A tryptophan on one strand of the target marked the binding site, with a proline-glycine loop just before it. The target was a DUF6265 domain-containing protein from the Telluria group, and the binder was a nanobody of 120 residues. Every structure and outcome here was computed, and none was measured.

Target sequence: MRKQFLCGLVLASAGAIAHEAPIDKLTWLAGCWSHTGAEKGSVEMWTLPAGGTMLGVARTVKNGKTVEWEHTMIRETEPGIWAYVAKPSRQLEAAFPIKSIGEGEVIFENPQHDFPQRIIYKRDGADGIKARIEGVSKGKEKAFDYPMQRTQCPNGG

Starting nanobody: QWQLVESGGGLVQAGGSLRLSCTASGFSVSDYIQAWYRQTAGNEREWVAFILINGYTSYAKSVKGRFTISRDNAKNTVYLQMNSLKPEDTAVYYCATVYPDDGAKLRLHWGQGTPVTVSS

A model of the two together, with the target as the first chain:
Amino acid sequence: MRKQFLCGLVLASAGAIAHEAPIDKLTWLAGCWSHTGAEKGSVEMWTLPAGGTMLGVARTVKNGKTVEWEHTMIRETEPGIWAYVAKPSRQLEAAFPIKSIGEGEVIFENPQHDFPQRIIYKRDGADGIKARIEGVSKGKEKAFDYPMQRTQCPNGG
Amino acid sequence: QWQLVESGGGLVQAGGSLRLSCTASGFSVSDYIQAWYRQTAGNEREWVAFILINGYTSYAKSVKGRFTISRDNAKNTVYLQMNSLKPEDTAVYYCATVYPDDGAKLRLHWGQGTPVTVSS
């Protein structure tokens, strides 16, 4: 009697995990964060590193309505090369390679992007982070800070 | 015009060492991510190591503990120190500079490569 199944199982590629993953240094970013001074419902959320990725989402609420959102993946965009890949609600997707990574800080930079050219996350104590975007817009240097506090995730997770 | 020129390849016995150099012109190595890749015949280029702008380094599992990437900004040069070489390390080694494109793409600027042969 013939054994009927070709094994449809695809072996997980061990080659995809041959790298030290810079996102393993970013576990302090994971969780849910409320934006200081922002209307309730405004939130930024990050997964722990898994499968070579960190997933992020942000929502800004003003006057009871979502006015901006962004989804993001920190991932390998070329073999060995890691970037913050962002899709904001009103812009095309863009990649920001890791410029630097250190204790409780990461800088992503794309000098070819309109604004921002730099995206910075810095840990601020045990329960805080500060996001910052900066660069040149219309010939002028600009920067915006987004201090955040750790919060319970919106769906109880 | 951006150029990357690798040197230091050659024939070495297993267990030996080589140091590869990659000298850049037209840009500063301190401004971009620098990386080493290698390629065996019939295969795609394989990532080996990178150095970020702030000096943070990372390595492929197959070379970690044996290879060291570094740079000398004054000489505009990136190095790959290869110790405890194995026949499996036989490849053409390429340095690369990573720069973003507008949009979701990154681009790599490549050197011409330097061949390394590790004999048994």
């Amino acid at each position: 009697m013939r054994k009927q199944f070709l094994c449809g199982l695809v072996l997980a590629s061990a080659g995809a995990i041959a790298h030290e993953a810079p996102i393993d240094k970013l576990t302090w970013l994971a969780g849910c964060w409320s934006h200081t001074g922002a209307e309730k419902g405004s939130v930024e959320m990050w997964t722990l590193p898994a499968g070579g990725t960190m997933l992020g989402v942000a929502r800004t609420v003003k006057n009871g309505k979502t006015v901006e959102w962004e989804h993001t993946m920190i991932r390998e965009t070329e073999p060995g090369i890691w970037a913050y890949v962002a899709k904001p609600s009103r812009q095309l997707e863009a990649a920001f390679p890791i410029k630097s990574i250190g204790e409780g800080e990461v800088i992503f930079e794309n000098p070819q992007h309109d604004f921002p050219q730099r995206i910075i996350y810095k840990r601020d104590g045990a329960d805080g982070i500060k996001a910052r975007i900066e660069g040149v817009s219309k010939g002028k240097e600009k920067a915006f800070d987004y201090p955040m506090q750790r919060t319970q995730c919106p769906n109880g997770g | 015009q951006w150029q990357l020129v690798e040197s230091g390849g050659g024939l070495v016995q297993a267990g030996g060492s080589l140091r590869l150099s990659c000298t850049a012109s037209g840009f500063s190595v301190s401004d971009y991510i620098q990386a080493w890749y290698r390629q065996t015949a019939g295969n795609e280029r394989e990532w080996v190591a990178f150095i970020l702008i702030n000096g943070y380094t990372s390595y492929a599992k197959s070379v970690k503990g044996r290879f060291t990437i570094s740079r000398d900004n004054a000489k505009n040069t990136v190095y790959l120190q290869m110790n405890s070489l194995k026949p499996e390390d036989t490849a053409v080694y390429y340095c690369a500079t990573v720069y973003p494109d507008d949009g979701a793409k990154l681009r790599l600027h490549w050197g011409q490569g330097t061949p390394v042969t590790v004999s048994s």

Numbering ran sequentially along each chain, not by an antibody scheme, and residues belong to the binder unless marked as the target's. At the start, Phe50 rested on that tryptophan, target Trp82, while framework Tyr37 and Trp47 met the loop at target Pro79. CDR2 covered target Ile98 to Ile101, and CDR3 reached across target Ile81 and Pro97.

## Mutant 1: Leu106Ile

Leu106 in CDR3 lay against target Ile81 and Pro97. Introducing Leu106Ile was predicted to raise binding, and this mutant became the incumbent, the design on which further swaps were made. Ile106 kept target Pro97 and traded target Ile81 for Thr77, Glu78 and Ala95, while Val98 and Asp102 gained contacts. Branching nearer the backbone probably seated the loop better.

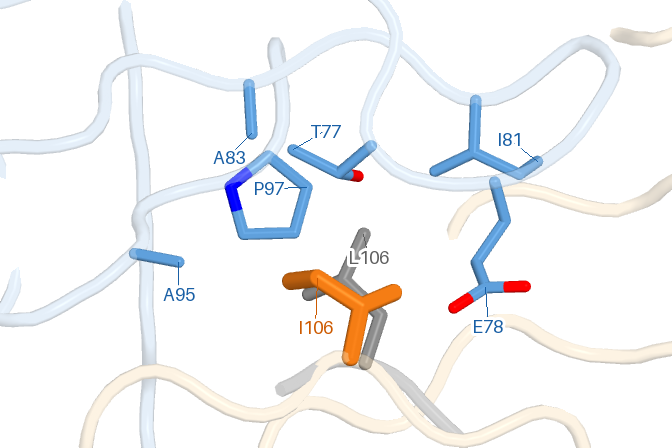
Leu106Ile, with the old side chain gray, the new one orange, and target Thr77, Glu78, Ile81, Ala95 and Pro97 blue. Only one of the repeated predictions is pictured each time, with dashes for its possible hydrogen bonds; the description keeps to bonds found in a majority of the models.

## Mutant 2: Leu52Asp and Tyr59Trp

In CDR2, Leu52 sat on target Ile98, Ser100 and Ile101, and Tyr59 grazed target Glu20. Leu52Asp and Tyr59Trp were evaluated together, giving a far looser predicted binder than the incumbent. No reliable complex emerged, and both were dropped. A carboxylate against isoleucines may have been costly, but neither swap was tested alone.

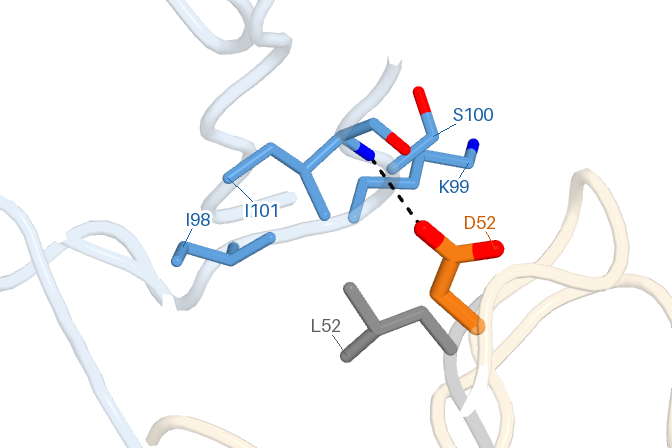
Leu52Asp beside target Ile98, Lys99, Ser100 and Ile101.

## Mutant 3: Tyr59Arg

Tyr59Arg replaced the same tyrosine at the edge of target Glu20. The model said the interface remained about as strong, so the incumbent stayed. Arg59 formed a salt bridge with target Glu20, and Pro100 picked up target Pro111. Water competes well for exposed charges, which may explain why the new pair brought no clear gain.

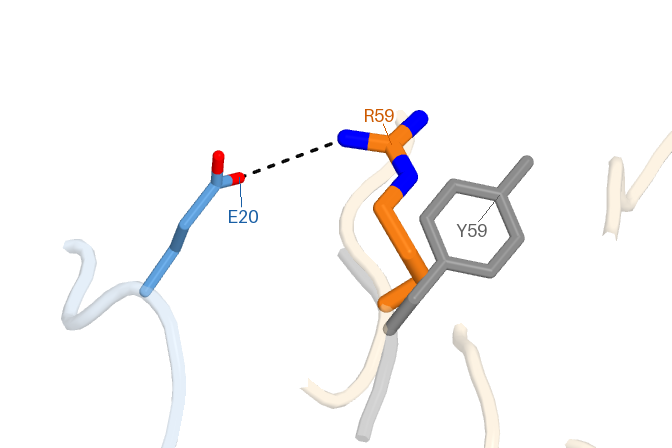
Tyr59Arg with target Glu20.

## Mutant 4: Ile33Phe

Ile33 in CDR1 only brushed target Pro97 and Ile98. Introducing Ile33Phe lowered predicted binding sharply, and the swap was discarded. The mutant could not be placed on the target with confidence. Light contact need not mean spare room, and the rigid ring was perhaps too large.

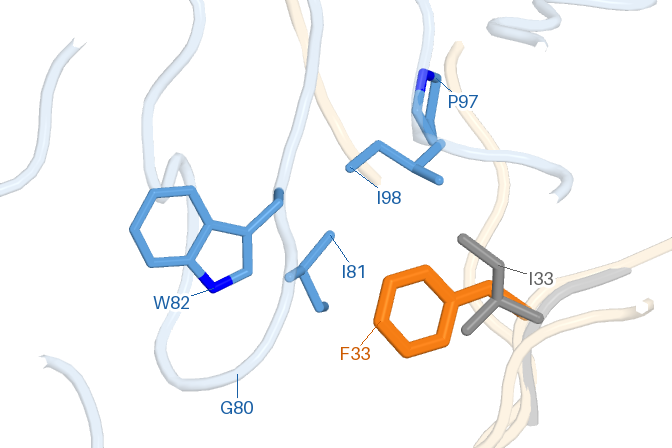
Ile33Phe among target Gly80, Ile81, Trp82, Pro97 and Ile98.

## Mutant 5: Ser58Arg

Ser58 in CDR2 hydrogen-bonded to the backbone of target Glu20. With Ser58Arg under evaluation, the computed binder was much looser than the incumbent, which stood. No dependable pose was found. A long arginine presumably fitted poorly where serine had approached the target's main chain, despite the nearby acid.

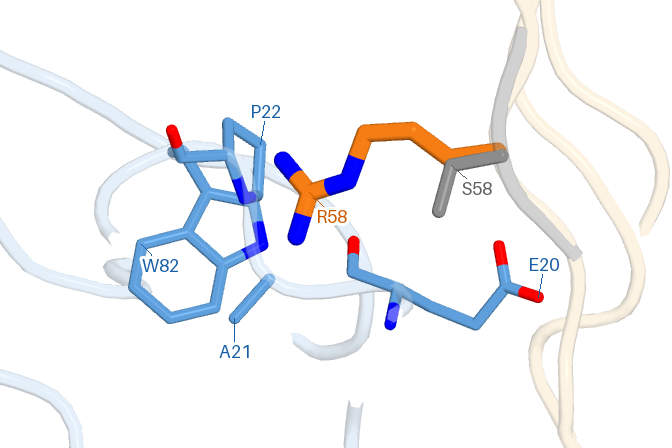
Ser58Arg laid onto the earlier design's pose, with target Glu20, Ala21, Pro22 and Trp82.

## Mutant 6: Ala104Lys

Ala104 in CDR3 leaned on target Glu93. According to the model, Ala104Lys greatly weakened the interface, and it was not kept. Its contacts could not be assigned reliably. Any attraction to the glutamate may have been outweighed by the difficulty of housing a long, charged side chain in place of a methyl group.

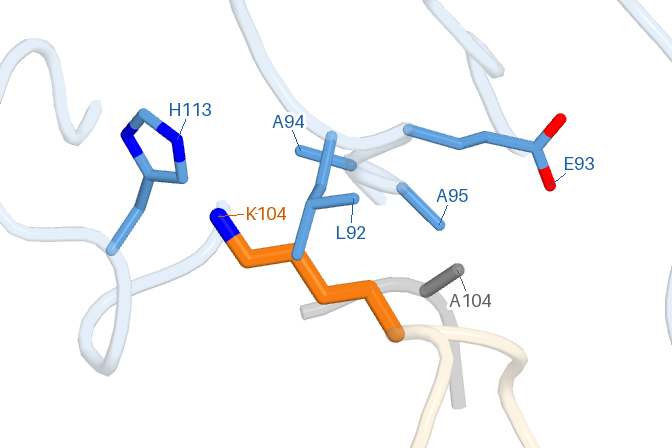
Ala104Lys near target Leu92, Glu93, Ala94, Ala95 and His113.

## Mutant 7: Leu52Met

Leu52Met changed only the leucine lying on target Ile98, Ser100 and Ile101. Introducing it was predicted to lower binding severely, so leucine stayed. The complex was too uncertain to read. Since methionine is also nonpolar and similar in size, this patch seemed to depend on leucine's branched shape.

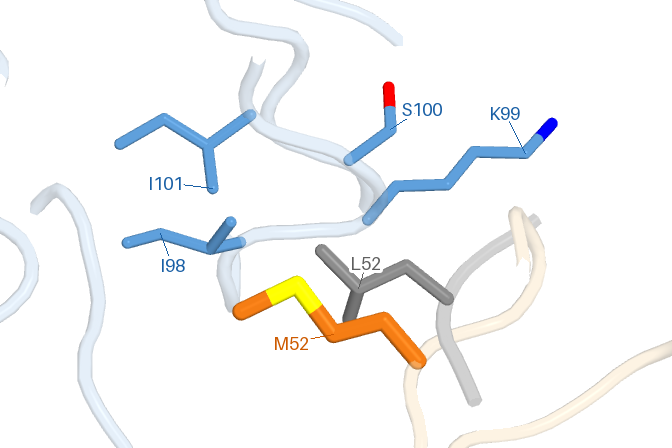
Leu52Met alongside target Ile98, Lys99, Ser100 and Ile101.

## Mutant 8: Asp102Asn and Gly103Arg

In CDR3, Asp102 touched target Gln112 and made a backbone hydrogen bond to target His113, while Gly103 paired backbones with target Ala95. Evaluated together, Asp102Asn and Gly103Arg gave a predicted binder about as tight as the incumbent, which was retained. Asn102 kept target Gln112 but lost the hydrogen bond, and Arg103 preserved the backbone pairing. Leu52 gained target Lys99 and Val98 lost target Pro97, so small effects may have cancelled.

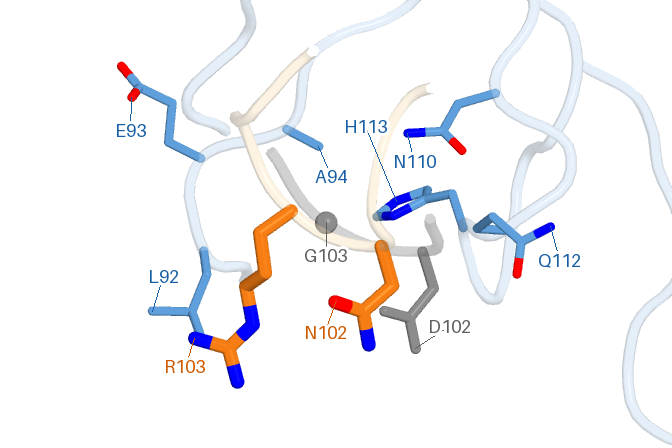
Asp102Asn and Gly103Arg with target Leu92, Glu93, Ala94, Asn110, Gln112 and His113.

## Mutant 9: Gly103Asp

Gly103Asp put an acid at the glycine bonded to the backbone of target Ala95. The model said this weakened the interface drastically, and the incumbent held. There was no trustworthy pose. Repulsion from target Glu93 or Asp114 was one possible cause, especially with the binder's Asp102 next door.

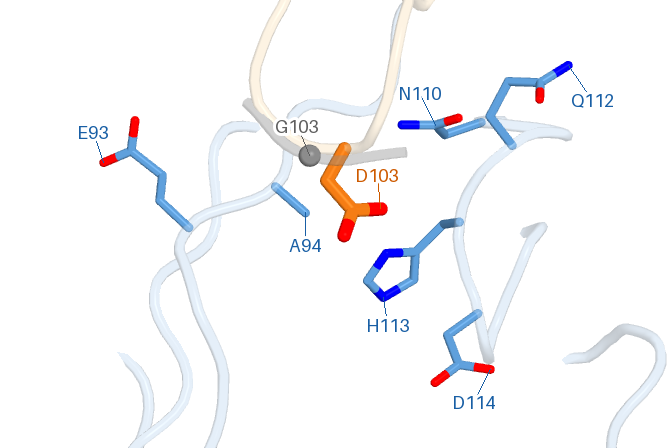
Gly103Asp near target Glu93, Ala94, Asn110, Gln112, His113 and Asp114.

## Mutant 10: Ile53Pro

Ile53 in CDR2 rested against target Lys99 and shared a backbone hydrogen bond with it. Introducing Ile53Pro raised predicted binding, making this the new incumbent. Pro53 kept the packing but lost the bond. Asn54 gained a hydrogen bond to target Ser100, and Leu52 exchanged target Ile101 for Lys99. Proline restricts the backbone and may have held CDR2 in a shape suited to this strand.

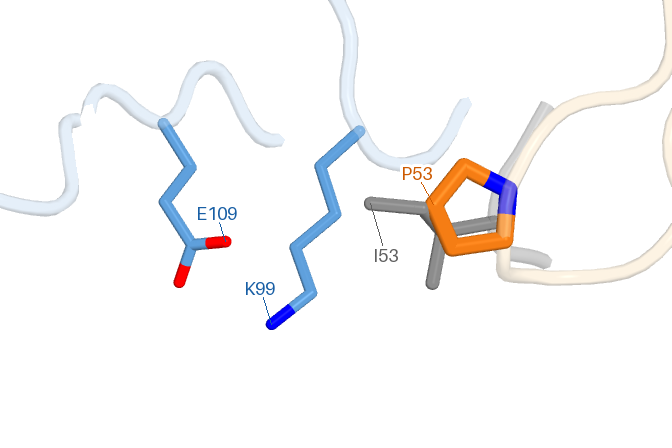
Ile53Pro with target Lys99 and Glu109.

## Mutant 11: Gly103Leu

Gly103 still paired backbones with target Ala95. When Gly103Leu was evaluated, the modelled binder was far looser than the incumbent, and glycine stayed. No convincing complex resulted. Arginine had been tolerated here alongside Asp102Asn, so size alone was an unlikely explanation. Leucine and aspartate both branch at the gamma carbon and might have crowded a spot that a slender chain could escape.

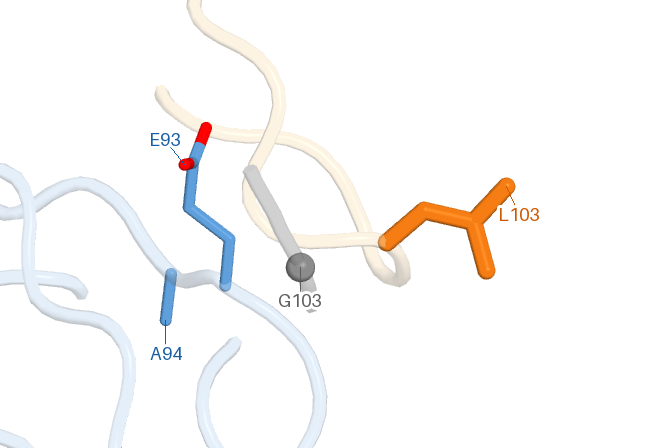
Gly103Leu beside target Glu93 and Ala94.

## Mutant 12: Ala104Arg

Ala104 now both touched target Glu93 and paired with its backbone. The model said Ala104Arg weakened the interface, and it was set aside. Arg104 lay on target Leu92 and Ala94 and took over the backbone bond to target Ala95 from Gly103, which bonded to target Asn110 and His113 instead. Asp101 and Asp102 each lost contact with a target partner. The loop appeared to slip in register, suggesting, as lysine had, that a long cationic side chain was hard to accommodate.

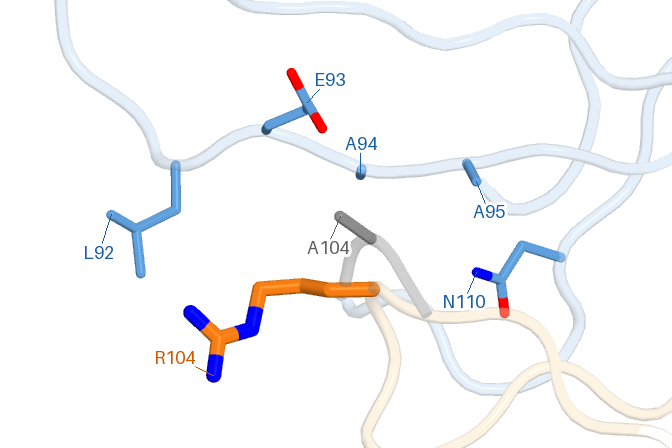
Ala104Arg with target Leu92, Glu93, Ala94, Ala95 and Asn110.

## Mutant 13: Tyr56Met

Tyr56 in CDR2 lay against target Lys25 and Ile101. Introducing Tyr56Met was predicted to lower binding steeply, so tyrosine was kept. The mutant's placement was uncertain. A broad, flat ring probably spanned the target's helix and strand in a way that flexible methionine could not.

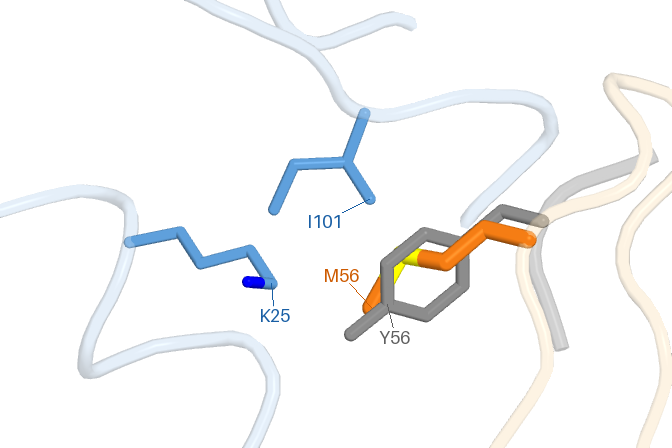
Tyr56Met with target Lys25 and Ile101.

## Mutant 14: Ala35Trp

Ala35 in CDR1 made only glancing contact with target Ile81. The swap evaluated was Ala35Trp, and the result was a much looser predicted binder, leaving the incumbent in place. No credible pose was obtained. The indole likely collided with the target or displaced neighboring binder side chains.

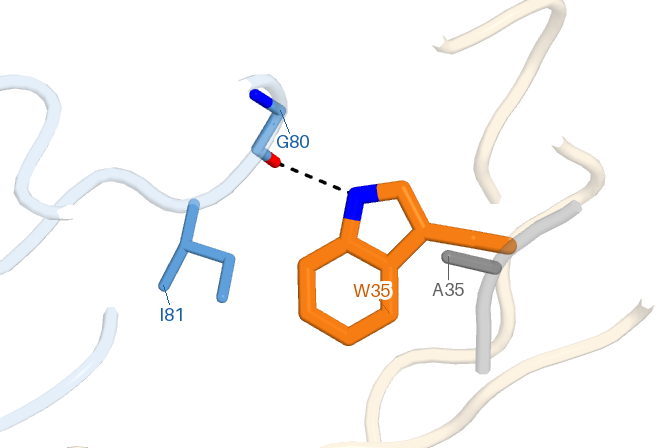
Ala35Trp beside target Gly80 and Ile81.

## Mutant 15: Leu108Arg

Leu108 in CDR3 rested on target Glu78. In the model, Leu108Arg weakened the interface by a wide margin, and it was rejected. With no reliable structure, a salt bridge could not be assessed. Leucine's nonpolar packing may have mattered more than matching the neighboring charge.

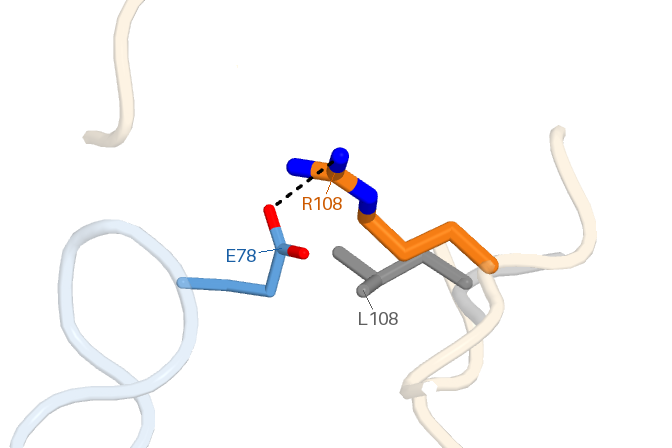
Leu108Arg with target Glu78.

## Mutant 16: Ile33Gln

In the incumbent, Ile33 skimmed target Ile81, Pro97 and Ile98. Introducing Ile33Gln raised predicted binding greatly, and this mutant took over. Gln33 hydrogen-bonded to the backbone of target Gly80. Phe50 gained packing on target Trp82, Ile106 reached target Ile81, and Tyr99 bonded to target Gln112, while some packing on target Glu78 and Pro79 was lost. A slim amide probably satisfied a backbone group that neither isoleucine nor phenylalanine could.

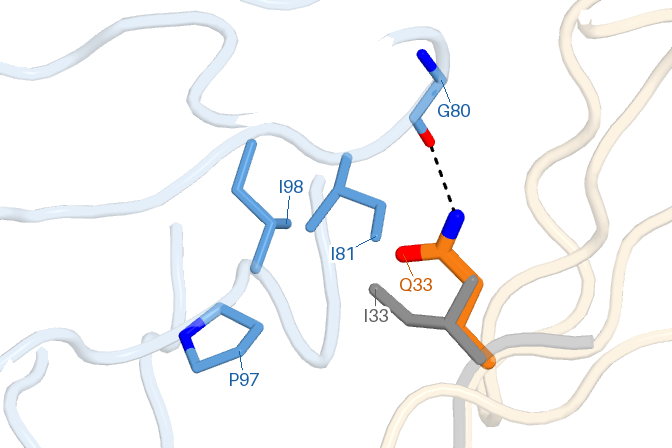
Ile33Gln among target Gly80, Ile81, Pro97 and Ile98.

## Mutant 17: Leu52His

Leu52 by now lay on target Ile98 and Lys99. On evaluation, Leu52His gave a far looser computed binder than the incumbent and was dropped. Its pose remained unresolved. A flat, polar ring seemed no better a substitute than methionine, again pointing to a need for leucine's shape as well as its nonpolar surface.

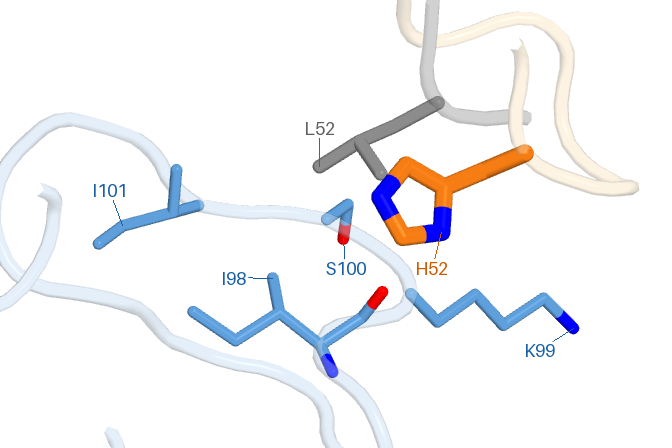
Leu52His next to target Ile98, Lys99, Ser100 and Ile101.

## Mutant 18: Pro100Met and Asp102Gln

In CDR3, Pro100 contacted target Pro97 and Asn110, and Asp102 contacted target Gln112. The model said Pro100Met with Asp102Gln strengthened the interface, and both were carried forward. Met100 kept proline's partners and added target Pro111. Gln102 only grazed target Gln112, which Tyr99 released and Ala104 picked up. Phe50 and Tyr56 gained target Pro22, while Val98 lost target Pro97. Methionine's reach may have helped, but the credit could not be divided between the swaps.

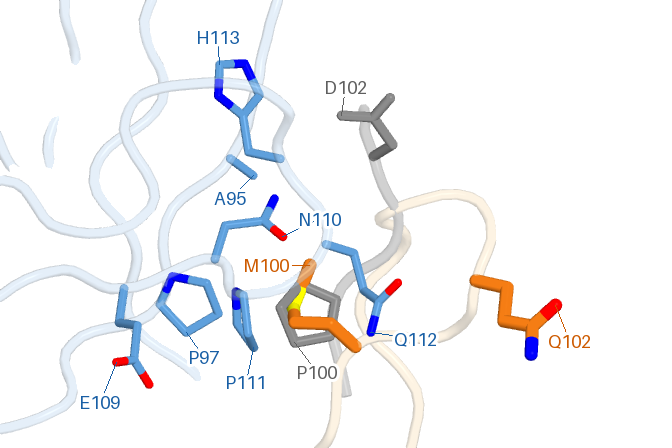
Pro100Met and Asp102Gln with target Ala95, Pro97, Asn110, Pro111 and Gln112.

## What the predictions favored

The best design carried Ile33Gln, Ile53Pro, Pro100Met, Asp102Gln and Leu106Ile. It was predicted to bind far better than the start, with a confidently modelled interface.

Final nanobody: QWQLVESGGGLVQAGGSLRLSCTASGFSVSDYQQAWYRQTAGNEREWVAFILPNGYTSYAKSVKGRFTISRDNAKNTVYLQMNSLKPEDTAVYYCATVYMDQGAKIRLHWGQGTPVTVSS

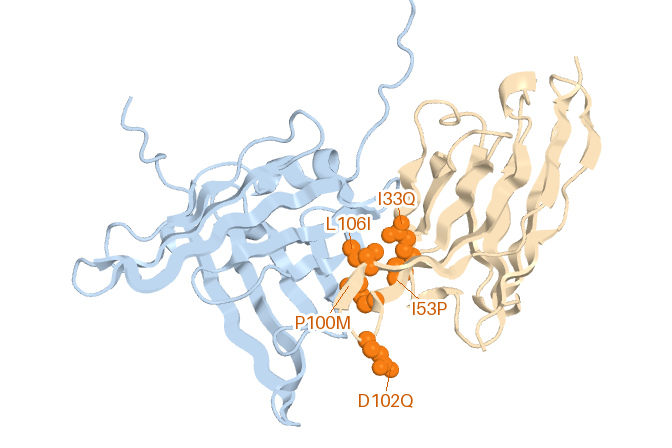
The whole final complex, with the target pale blue, the binder pale orange, and side chains that differ from the start as orange spheres.

Around target Pro79 to Trp82, the predictions favored glutamine at position 33, bonded to the target's backbone. Aromatic Tyr37, Trp47 and Phe50 also held this stretch, as did Val98, though none of these was varied. Along target Ile98 to Ile101, they favored leucine at 52, proline at 53 and the tyrosine ring at 56, with Asn54 supplying hydrogen bonds. In CDR3 they favored nonpolar side chains over target Ile81, Pro97 and Pro111: isoleucine at 106, leucine at 108, and methionine at 100, tested only together with Gln102.

The swaps to avoid were large rings at 33 and 35, replacements for Leu52, methionine at 56, aspartate or leucine at 103, and long cationic side chains at 58, 104 and 108. Placing a positive charge beside a target glutamate never clearly improved predicted binding. Overall, the predictions favored closely fitted nonpolar packing, small residues at 35, 58 and 104, and polar side chains able to reach the target's backbone.